# Substitutions in a nanobody against a Chloropicon cupin

A phenylalanine stood out in the binding site on this cupin from Chloropicon, an aromatic ring on a strand close to a hydrophobic stretch of helix. The binder was a 124-residue nanobody (VHH), and both chains are numbered sequentially, without an antibody numbering scheme.

Target sequence, possibly one domain of the protein: MPPLEKQTFGQGDVKDFPKAQVVTNIHSNFRISKLTVQPGWKWSECIKPLAGTDSCQVAHCGVVTEGSMCVKMEDGTEQTFNAGDSFYIPPGHDGWVVGDTPMVGYEFATRSENVWNTDKKE

Starting nanobody: QVQLVESGGGLVQAGGSLRLSCAASERLSKYWDMGWFRQAPGKEREFVAAIDYDGRIIDYADSVKGRFTISRDNNKNTISLQMNSLKPEDTAVYYCAARFYSLNTMNEENYVHWGQGTQVTVSS

This is the structural model for those sequences.
Amino acid sequence: MPPLEKQTFGQGDVKDFPKAQVVTNIHSNFRISKLTVQPGWKWSECIKPLAGTDSCQVAHCGVVTEGSMCVKMEDGTEQTFNAGDSFYIPPGHDGWVVGDTPMVGYEFATRSENVWNTDKKE
Amino acid sequence: QVQLVESGGGLVQAGGSLRLSCAASERLSKYWDMGWFRQAPGKEREFVAAIDYDGRIIDYADSVKGRFTISRDNNKNTISLQMNSLKPEDTAVYYCAARFYSLNTMNEENYVHWGQGTQVTVSS
């Protein structure tokens, strides 16, 4: 059972991408990343040349807190996510910032099957 | 075309150690993470460990935490898996894999380059 934990994003792991920054706080059983993505960012333009895949193959879950992001799936399904929305985005997508406001969001990933670990409190 | 080649597998007694290595045939571009998966006979392939492209974010499957250590040498395009305190249930083919950076390190669907695997057998 991990202890009470706090991490400040100003001291997180910083990864810079074209027109985007991802800052990751690492906890014992999970991670959370703050994404700041600039206007004009589009995965198929900015990231595809680096990733070498036809579309983004990464699943995402999280929330948008500022700005907007549009996501288009390989099957043609589209959705725009605005500030206040939560999301799950499966593999096989493109995405782009909508408008002239940066998109800020937070995404989460587990590091353990028992991230909530309520059964092991003893 | 990037090729991943594992080495260091073999037969070892329970409680022993092995060190696996994986080399990429060409330097992967910036932002590529690497990891290890394993597949035991009759089971699905499962995540073992991953390390991000700059060596700062590391994950382990719960079953290997404290026993296995992943490390990376970007100057040589290699990763290693130090496996200590081996158990018969660690017997599997171990695969090296690479993916473009993502927060979710355990999802094998994100990994686009795969090695052919190396056999690890732990006898009781």
């Amino acid at each position: 059972m991990p202890p009470l934990e706090k991490q400040t994003f100003g001291q997180g792991d910083v990864k810079d991408f074209p027109k985007a920054q991802v800052v990751t706080n690492i906890h014992s059983n999970f991670r959370i990343s703050k994404l700041t993505v600039q206007p004009g960012w589009k995965w198929s333009e900015c990231i595809k040349p680096l990733a070498g895949t036809d579309s983004c193959q990464v699943a995402h879950c999280g929330v948008v807190t500022e700005g907007s992001m549009c996501v288009k799936m390989e099957d043609g399904t589209e959705q725009t996510f605005n500030a206040g929305d939560s999301f799950y985005i499966p593999p096989g997508h493109d995405g782009w910032v909508v408008g002239d406001t940066p998109m800020v969001g937070y995404e989460f990933a587990t590091r353990s099957e028992n991230v909530w670990n309520t059964d092991k409190k003893e | 075309q990037v090729q991943l080649v594992e080495s260091g597998g073999g037969l070892v007694q329970a409680g022993g150690s092995l060190r696996l290595s994986c080399a990429a045939s060409e330097r992967l571009s910036k932002y590529w993470d690497m990891g290890w998966f394993r597949q035991a006979p009759g089971k699905e392939r499962e995540f073992v460990a991953a390390i991000d492209y700059d060596g700062r974010i590391i994950d382990y499957a719960d079953s290997v935490k404290g026993r296995f250590t992943i490390s990376r040498d970007n100057n040589k395009n290699t990763i290693s898996l130090q496996m200590n305190s081996l158990k018969p249930e660690d017997t599997a083919v171990y695969y090296c894999a690479a993916r473009f950076y993502s927060l979710n390190t355990m999802n094998e669907e994100n990994y686009v380059h795969w090695g052919q695997g190396t056999q690890v057998t732990v006898s009781s």

All structures and outcomes here came from computational prediction, not from an assay.

In the starting model, the binder's CDR1 and CDR3 met around that ring, the target's Phe17, and the helical Ile47, Leu50 and Ala51. CDR2 faced the target's charged Asp13, Lys15, Arg31 and Arg111. Each design was built on the current lead and compared with it, beginning with the starting nanobody.

## 1. N110D

N110D left predicted affinity about the same, and the lead stayed. In the binder's CDR3, Asn110 had packed against the target's loop residue Val58, while aspartate only grazed Gln57 and Val58. The similarly sized acid found no charged partner there.

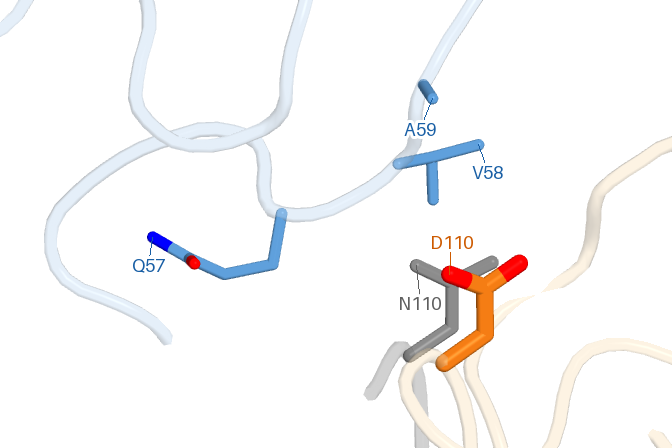
N110D beside Gln57, Val58 and Ala59, with the old side chain in gray, the new one in orange and target residues in blue. Only one of the repeated predictions is pictured each time, with dashes for its possible hydrogen bonds; the description keeps to bonds found in a majority of the models.

## 2. I57V

With I57V, the modelled interaction held roughly steady, so the substitution was not kept. Ile57 in CDR2 had rested on the target's strand residues Asp13, Thr24 and Ile26. Valine, one carbon shorter, lost only Thr24, a contact that apparently mattered little.

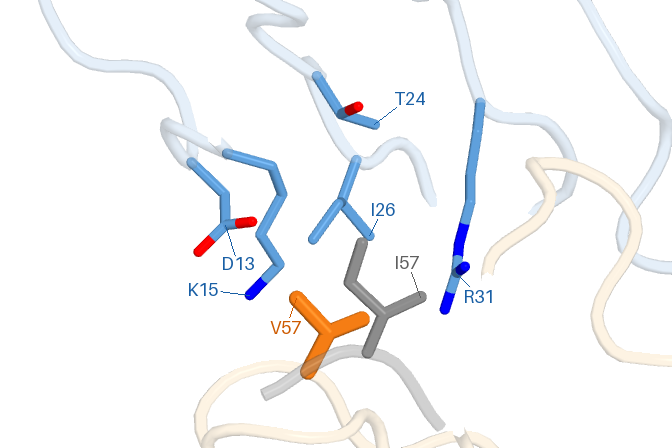
I57V with the target's Asp13, Lys15, Thr24, Ile26 and Arg31.

## 3. Y31V

Predicted affinity fell sharply with Y31V, and the design was dropped. Tyr31 in CDR1 had packed against the target's Phe17 and Leu50 and hydrogen-bonded to the backbone of Asp16. The valine design could not be placed reliably on the target. A short, branched side chain may have lacked the reach to cover this patch.

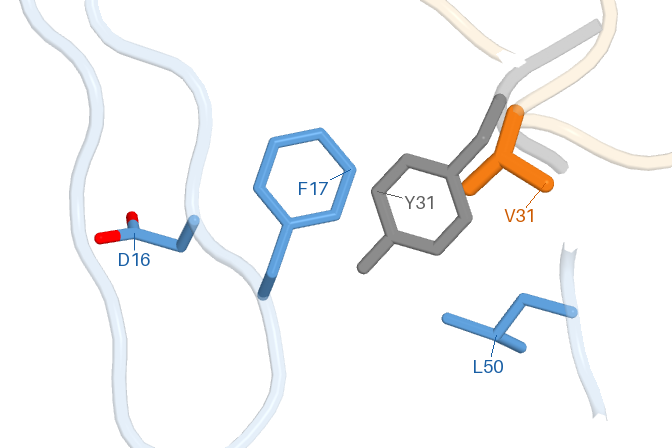
Y31V with the target's Asp16, Phe17 and Leu50.

## 4. Y31F/T105Q

Y31F/T105Q was computed to be about neutral and did not replace the lead. The binder's Phe31 kept the packing on the target's Phe17 and Leu50 but had no hydroxyl to offer Asp16. In CDR3, Gln105 lay against the target's Arg31, which threonine had only brushed. The hydroxyl at position 31 seemed dispensable, unless the glutamine made up for it.

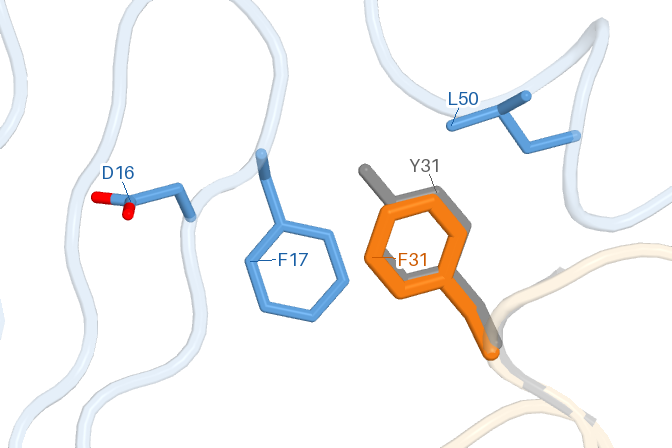
Y31F with the target's Asp16, Phe17 and Leu50.

## 5. D59Q/V112I

D59Q/V112I made little difference to predicted affinity and was set aside. Asp59 in CDR2 had formed salt bridges with the target's Arg31 and Arg111, whereas neutral glutamine hydrogen-bonded to and packed against Arg31 alone. Ile112 in CDR3 just reached the target's Thr53, where valine had made no lasting contact.

The binder's Ile58 and Leu103 lost their backbone hydrogen bonds to these arginines, but its framework Asp62 gained a salt bridge with Arg111, which may have compensated.

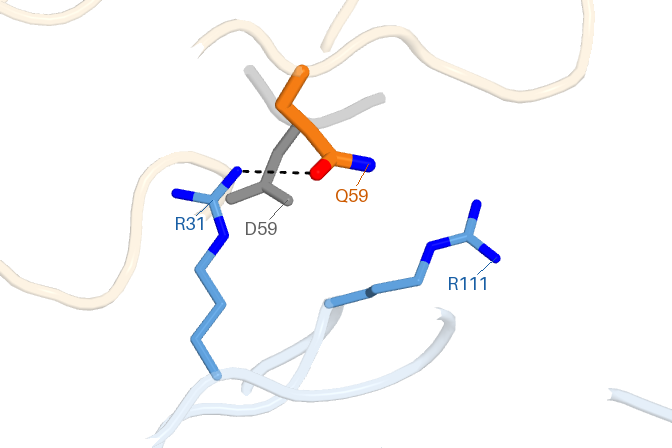
D59Q with the target's Arg31 and Arg111.

## 6. I57F/S102P/M106G

The modelled interaction got much weaker with I57F/S102P/M106G, and the lead stood. The binder's Ile57 had contacted the target's Asp13, Thr24 and Ile26, while in CDR3 Ser102 had met Val58 and Met106 had met Arg111. The new design yielded no trustworthy binding mode. A bulky ring, a rigid proline or a flexible glycine could each have disturbed the fit.

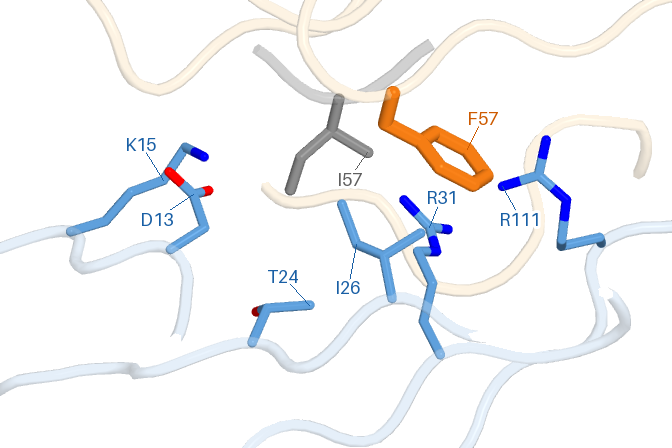
I57F with the target's Asp13, Lys15, Thr24, Ile26, Arg31 and Arg111.

## 7. L103T

Predicted affinity rose with L103T, which became the current lead. Leu103 in CDR3 had spread across the target's Arg31, Ser33, Glu107, Phe108 and Ala109, with a backbone hydrogen bond to Arg31. Threonine had a smaller footprint, packing on Ser33 and hydrogen-bonding to Glu107. Covering a carboxylate with hydrocarbon is costly, so a small hydroxyl-bearing residue probably suited this polar strand surface better.

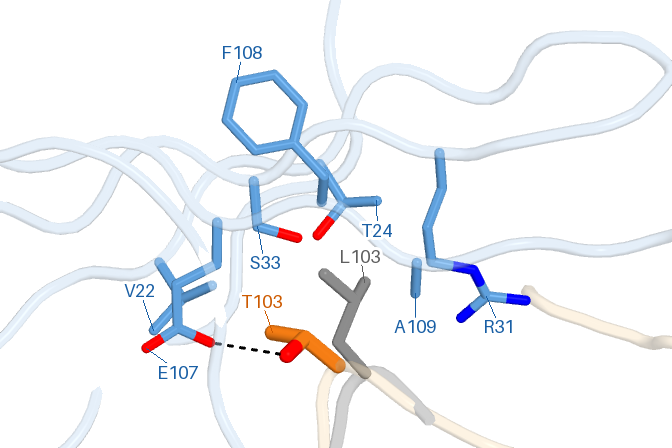
L103T with the target's Val22, Thr24, Arg31, Ser33, Glu107, Phe108 and Ala109.

## 8. W32Y/E109I

W32Y/E109I was computed to be favorable and was carried forward. In the lead, Trp32 of CDR1 had packed on the target's Ala51. Tyrosine kept that contact and added a hydrogen bond to the Ala51 backbone. In CDR3, Glu109 had only skimmed the target's Gln57 and Pro91, while isoleucine settled against the nonpolar proline ring. The binder's Tyr101 also gained contact with the target's Val22. Either substitution, or both, could have supplied the gain.

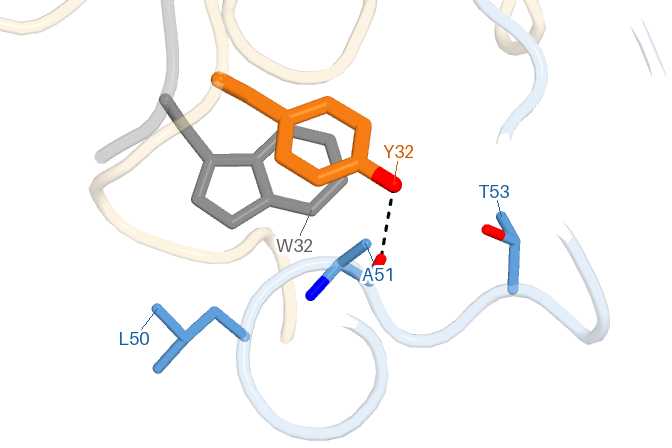
W32Y with the target's Leu50, Ala51 and Thr53.

## 9. S29N/F100W/I109T

S29N/F100W/I109T weakened the modelled interaction and was discarded. In CDR1, Asn29 kept serine's hydrogen bond to the backbone of the target's Leu50. In CDR3, Trp100 met the same target residues as phenylalanine had: Phe17, Ile47, Leu50 and Ala51. Thr109, however, lost isoleucine's hold on Pro91.

Packing also disappeared between the binder's Tyr32, Tyr101 and Asn104 and the target's Ala51, Val22 and Ala109, respectively. The larger ring may have displaced its neighbors, though no substitution was isolated.

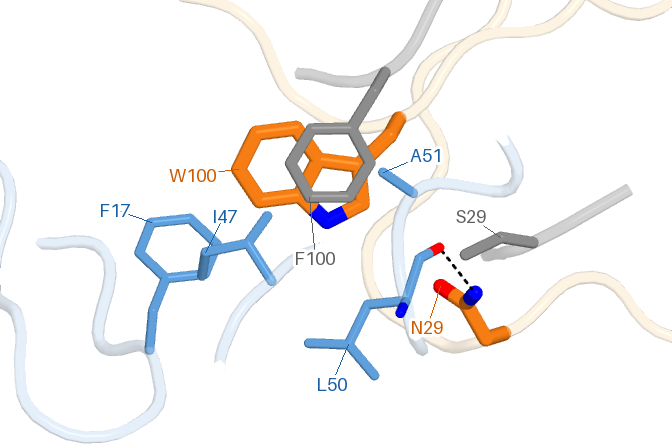
F100W and S29N with the target's Phe17, Ile47, Leu50 and Ala51.

## 10. R99A/Y101F/M106G

The modelled interaction got stronger with R99A/Y101F/M106G, and this CDR3 variant took over as the current lead. Neither arginine nor alanine at position 99 touched the target consistently. Phe101 kept tyrosine's contacts with the target's Lys15, Phe17 and Val22, and Gly106 gave up methionine's contact with Arg111. The binder's Thr103 now also packed on the target's Glu107, while Phe100 drew away from Phe17.

These contacts did not readily explain the gain. They also left design 6 unresolved, although M106G was evidently acceptable in this setting.

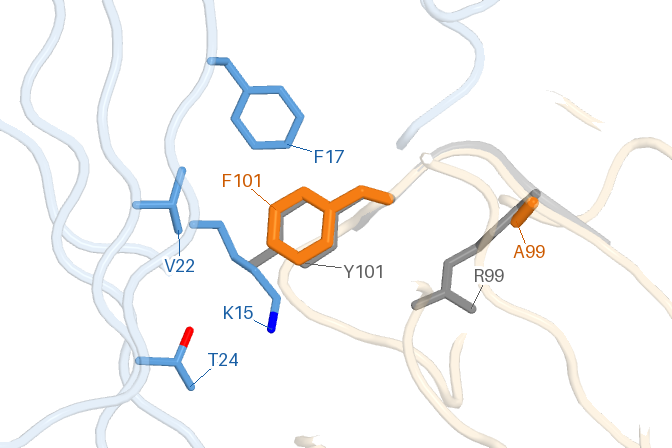
Y101F and R99A with the target's Lys15, Phe17, Val22 and Thr24.

## 11. T103L/G106W

Predicted affinity fell with T103L/G106W, so neither substitution was kept. The binder's Leu103 recovered its broad footprint but lost threonine's hydrogen bond to the target's Glu107. Trp106, unlike glycine, covered the target's Arg31, Ala109, Thr110 and Arg111 and hydrogen-bonded to the Thr110 backbone. The binder's Tyr60 gained a backbone hydrogen bond to Arg111, while Asp62 lost its bond to the target's Ser112.

Wider contact did not pay off. The result agreed with design 7, although tryptophan may have contributed.

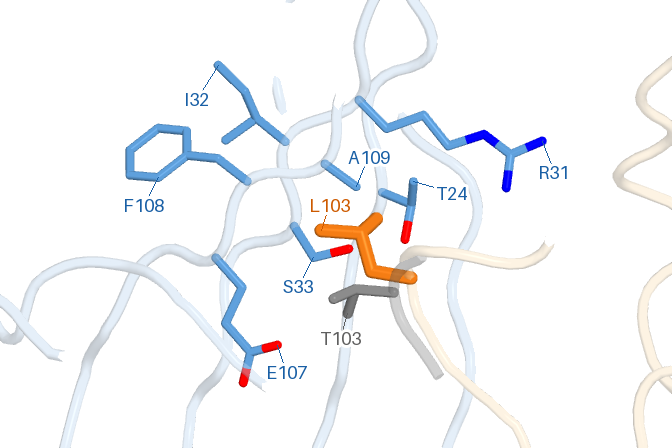
T103L with the target's Thr24, Arg31, Ile32, Ser33, Glu107, Phe108 and Ala109.

## 12. I109L/N110W

I109L/N110W was computed to be strongly unfavorable, leaving the lead in place. The binder's Leu109 left the target's Pro91 and only grazed Gln57 and Trp116. Trp110 still packed on the target's Val58 but lacked the hydrogen bond that asparagine made to the Ala59 backbone in the lead.

Farther away, the binder's Asp54, Asp62 and Thr103 lost packing on the target's Lys15, Ser112 and Glu107, respectively. Such scattered losses suggested that the altered CDR3 had shifted the whole nanobody.

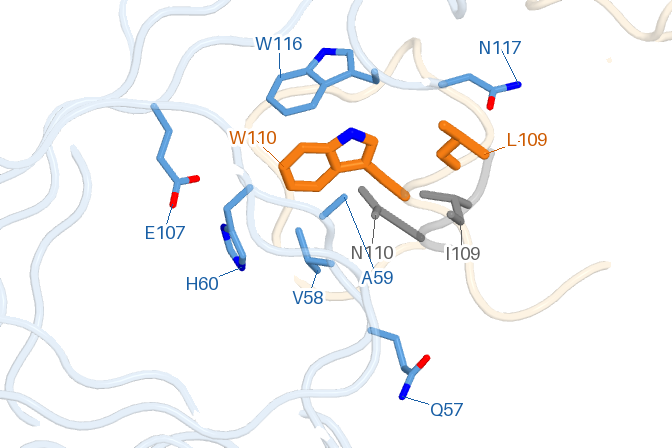
N110W and I109L with the target's Gln57, Val58, Ala59, His60, Glu107, Trp116 and Asn117.

## 13. R56P/I58Y/G106D

R56P/I58Y/G106D brought a large fall in predicted affinity and was dropped. Arg56 in CDR2 had formed a salt bridge with the target's Asp13 and a hydrogen bond to the Val14 backbone, while proline scarcely reached Asp13. The binder's Tyr58 lost isoleucine's slight touch on the target's Arg31, and Asp106 merely brushed Thr110 and Arg111. Asp62 of the binder also stopped packing on the target's Ser112. Proline may have distorted CDR2, but its share of the loss was unknown.

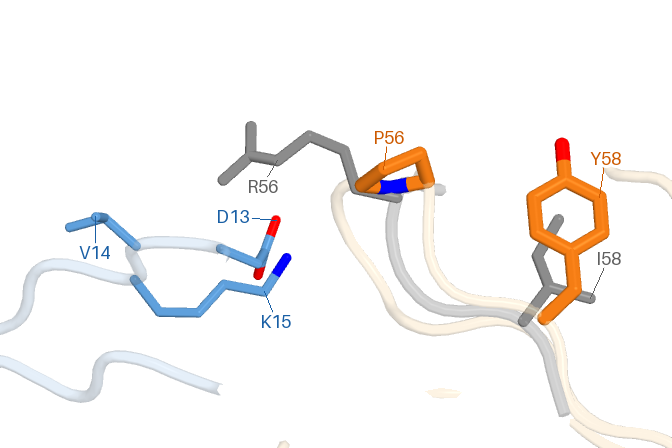
R56P and I58Y with the target's Asp13, Val14 and Lys15.

## 14. Y31R/R56Q

The modelled interaction was essentially unchanged by Y31R/R56Q, and the current lead was retained. The binder's Arg31 kept tyrosine's packing on the target's Phe17, lost Leu50 and hydrogen-bonded to the Asp16 backbone. The binder's Phe100 also regained Phe17. Reach, more than aromaticity, therefore seemed to matter at position 31.

Gln56 only skimmed the target's Asp13 and Lys15, giving up arginine's salt bridge and hydrogen bond but also its likely repulsion from Lys15. The lost salt bridge alone thus probably did not explain design 13.

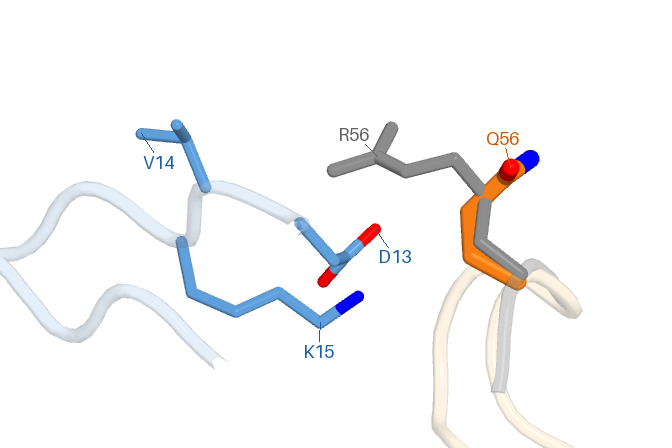
R56Q with the target's Asp13, Val14 and Lys15.

## 15. N104I

N104I made the modelled interaction far weaker and was not adopted. Asn104 in CDR3 had packed on the target's Ala109, whereas isoleucine made only glancing contact with Arg31 and Thr110. The binder's Asp62 lost both its hydrogen bond and its packing with the target's Ser112. Asparagine can adopt backbone conformations that are difficult for branched isoleucine, so it may have been supporting the loop's shape.

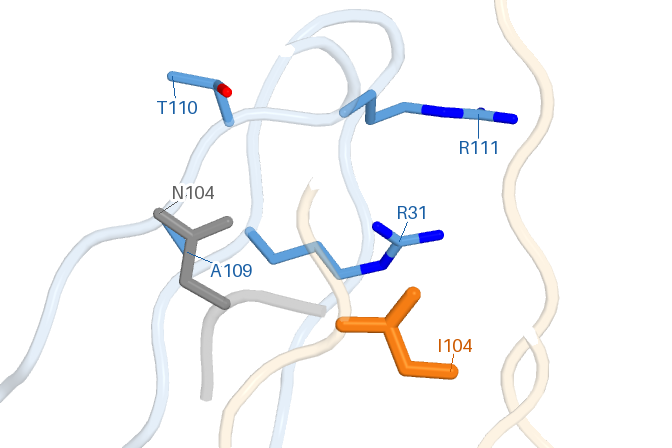
N104I with the target's Arg31, Ala109, Thr110 and Arg111.

## 16. F100L

Predicted affinity fell steeply with F100L, and the lead stayed. Phe100 in CDR3 had packed against the target's helical Ile47, Leu50 and Ala51, of which leucine retained only Ala51. The smaller side chain probably left this hydrophobic surface poorly covered.

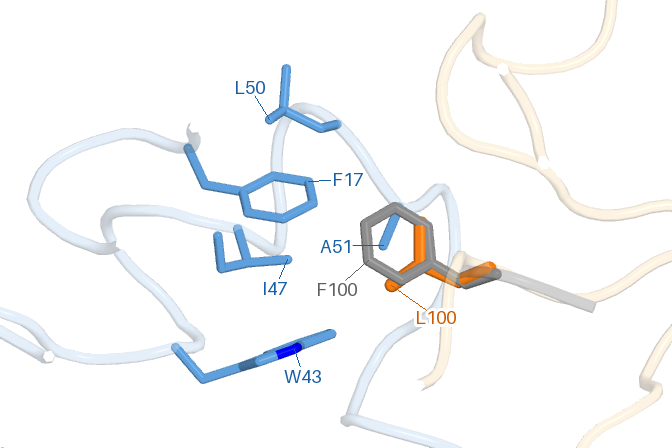
F100L with the target's Phe17, Trp43, Ile47, Leu50 and Ala51.

## The final design

Design 10 was the best overall, carrying W32Y/R99A/Y101F/L103T/M106G/E109I. Its interface was modelled with confidence, and its predicted affinity was far above that of the starting nanobody.

Final sequence: QVQLVESGGGLVQAGGSLRLSCAASERLSKYYDMGWFRQAPGKEREFVAAIDYDGRIIDYADSVKGRFTISRDNNKNTISLQMNSLKPEDTAVYYCAAAFFSTNTGNEINYVHWGQGTQVTVSS

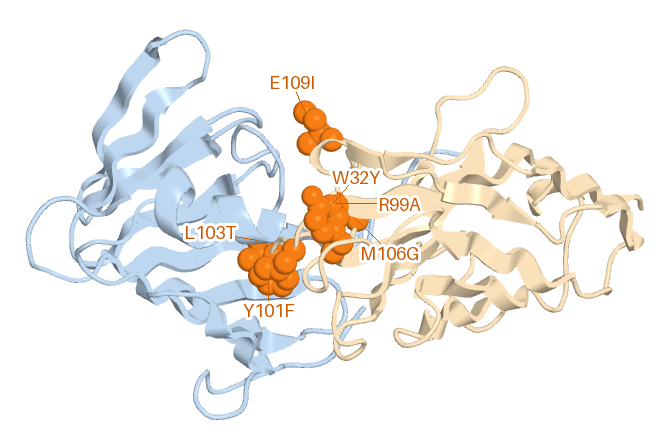
The final complex, with the target in pale blue, the binder in pale orange and side chains that differ from the start as orange spheres.

## What the target wants from a binder

The predictions favored good coverage of the target's hydrophobic patch, with phenylalanine at binder position 100 against Ile47, Leu50 and Ala51, and a long or aromatic side chain at 31 against Phe17. On the neighboring polar surface, they favored a small threonine at 103 that could hydrogen-bond to the target's Glu107, with asparagine beside it at 104. The binder's Tyr32, Ala99, Phe101, Gly106 and Ile109 arrived in favorable combinations, so their separate contributions remained uncertain.

The binder's Asp52 and Asp54 paired with the target's Lys15 but were never varied. Positions 56 and 59 accepted glutamine alongside other substitutions, position 57 accepted valine, and position 110 accepted aspartate.

The clearest substitutions to avoid, by these predictions, were valine at 31, leucine at 100 and isoleucine at 104, along with a return to leucine at 103. Proline at 56 or 102, phenylalanine at 57 and tryptophan at 100, 106 or 110 appeared only in unfavorable combinations and warranted caution. Overall, the models favored matching each side chain's size and polarity to its patch of the target over simply adding contact.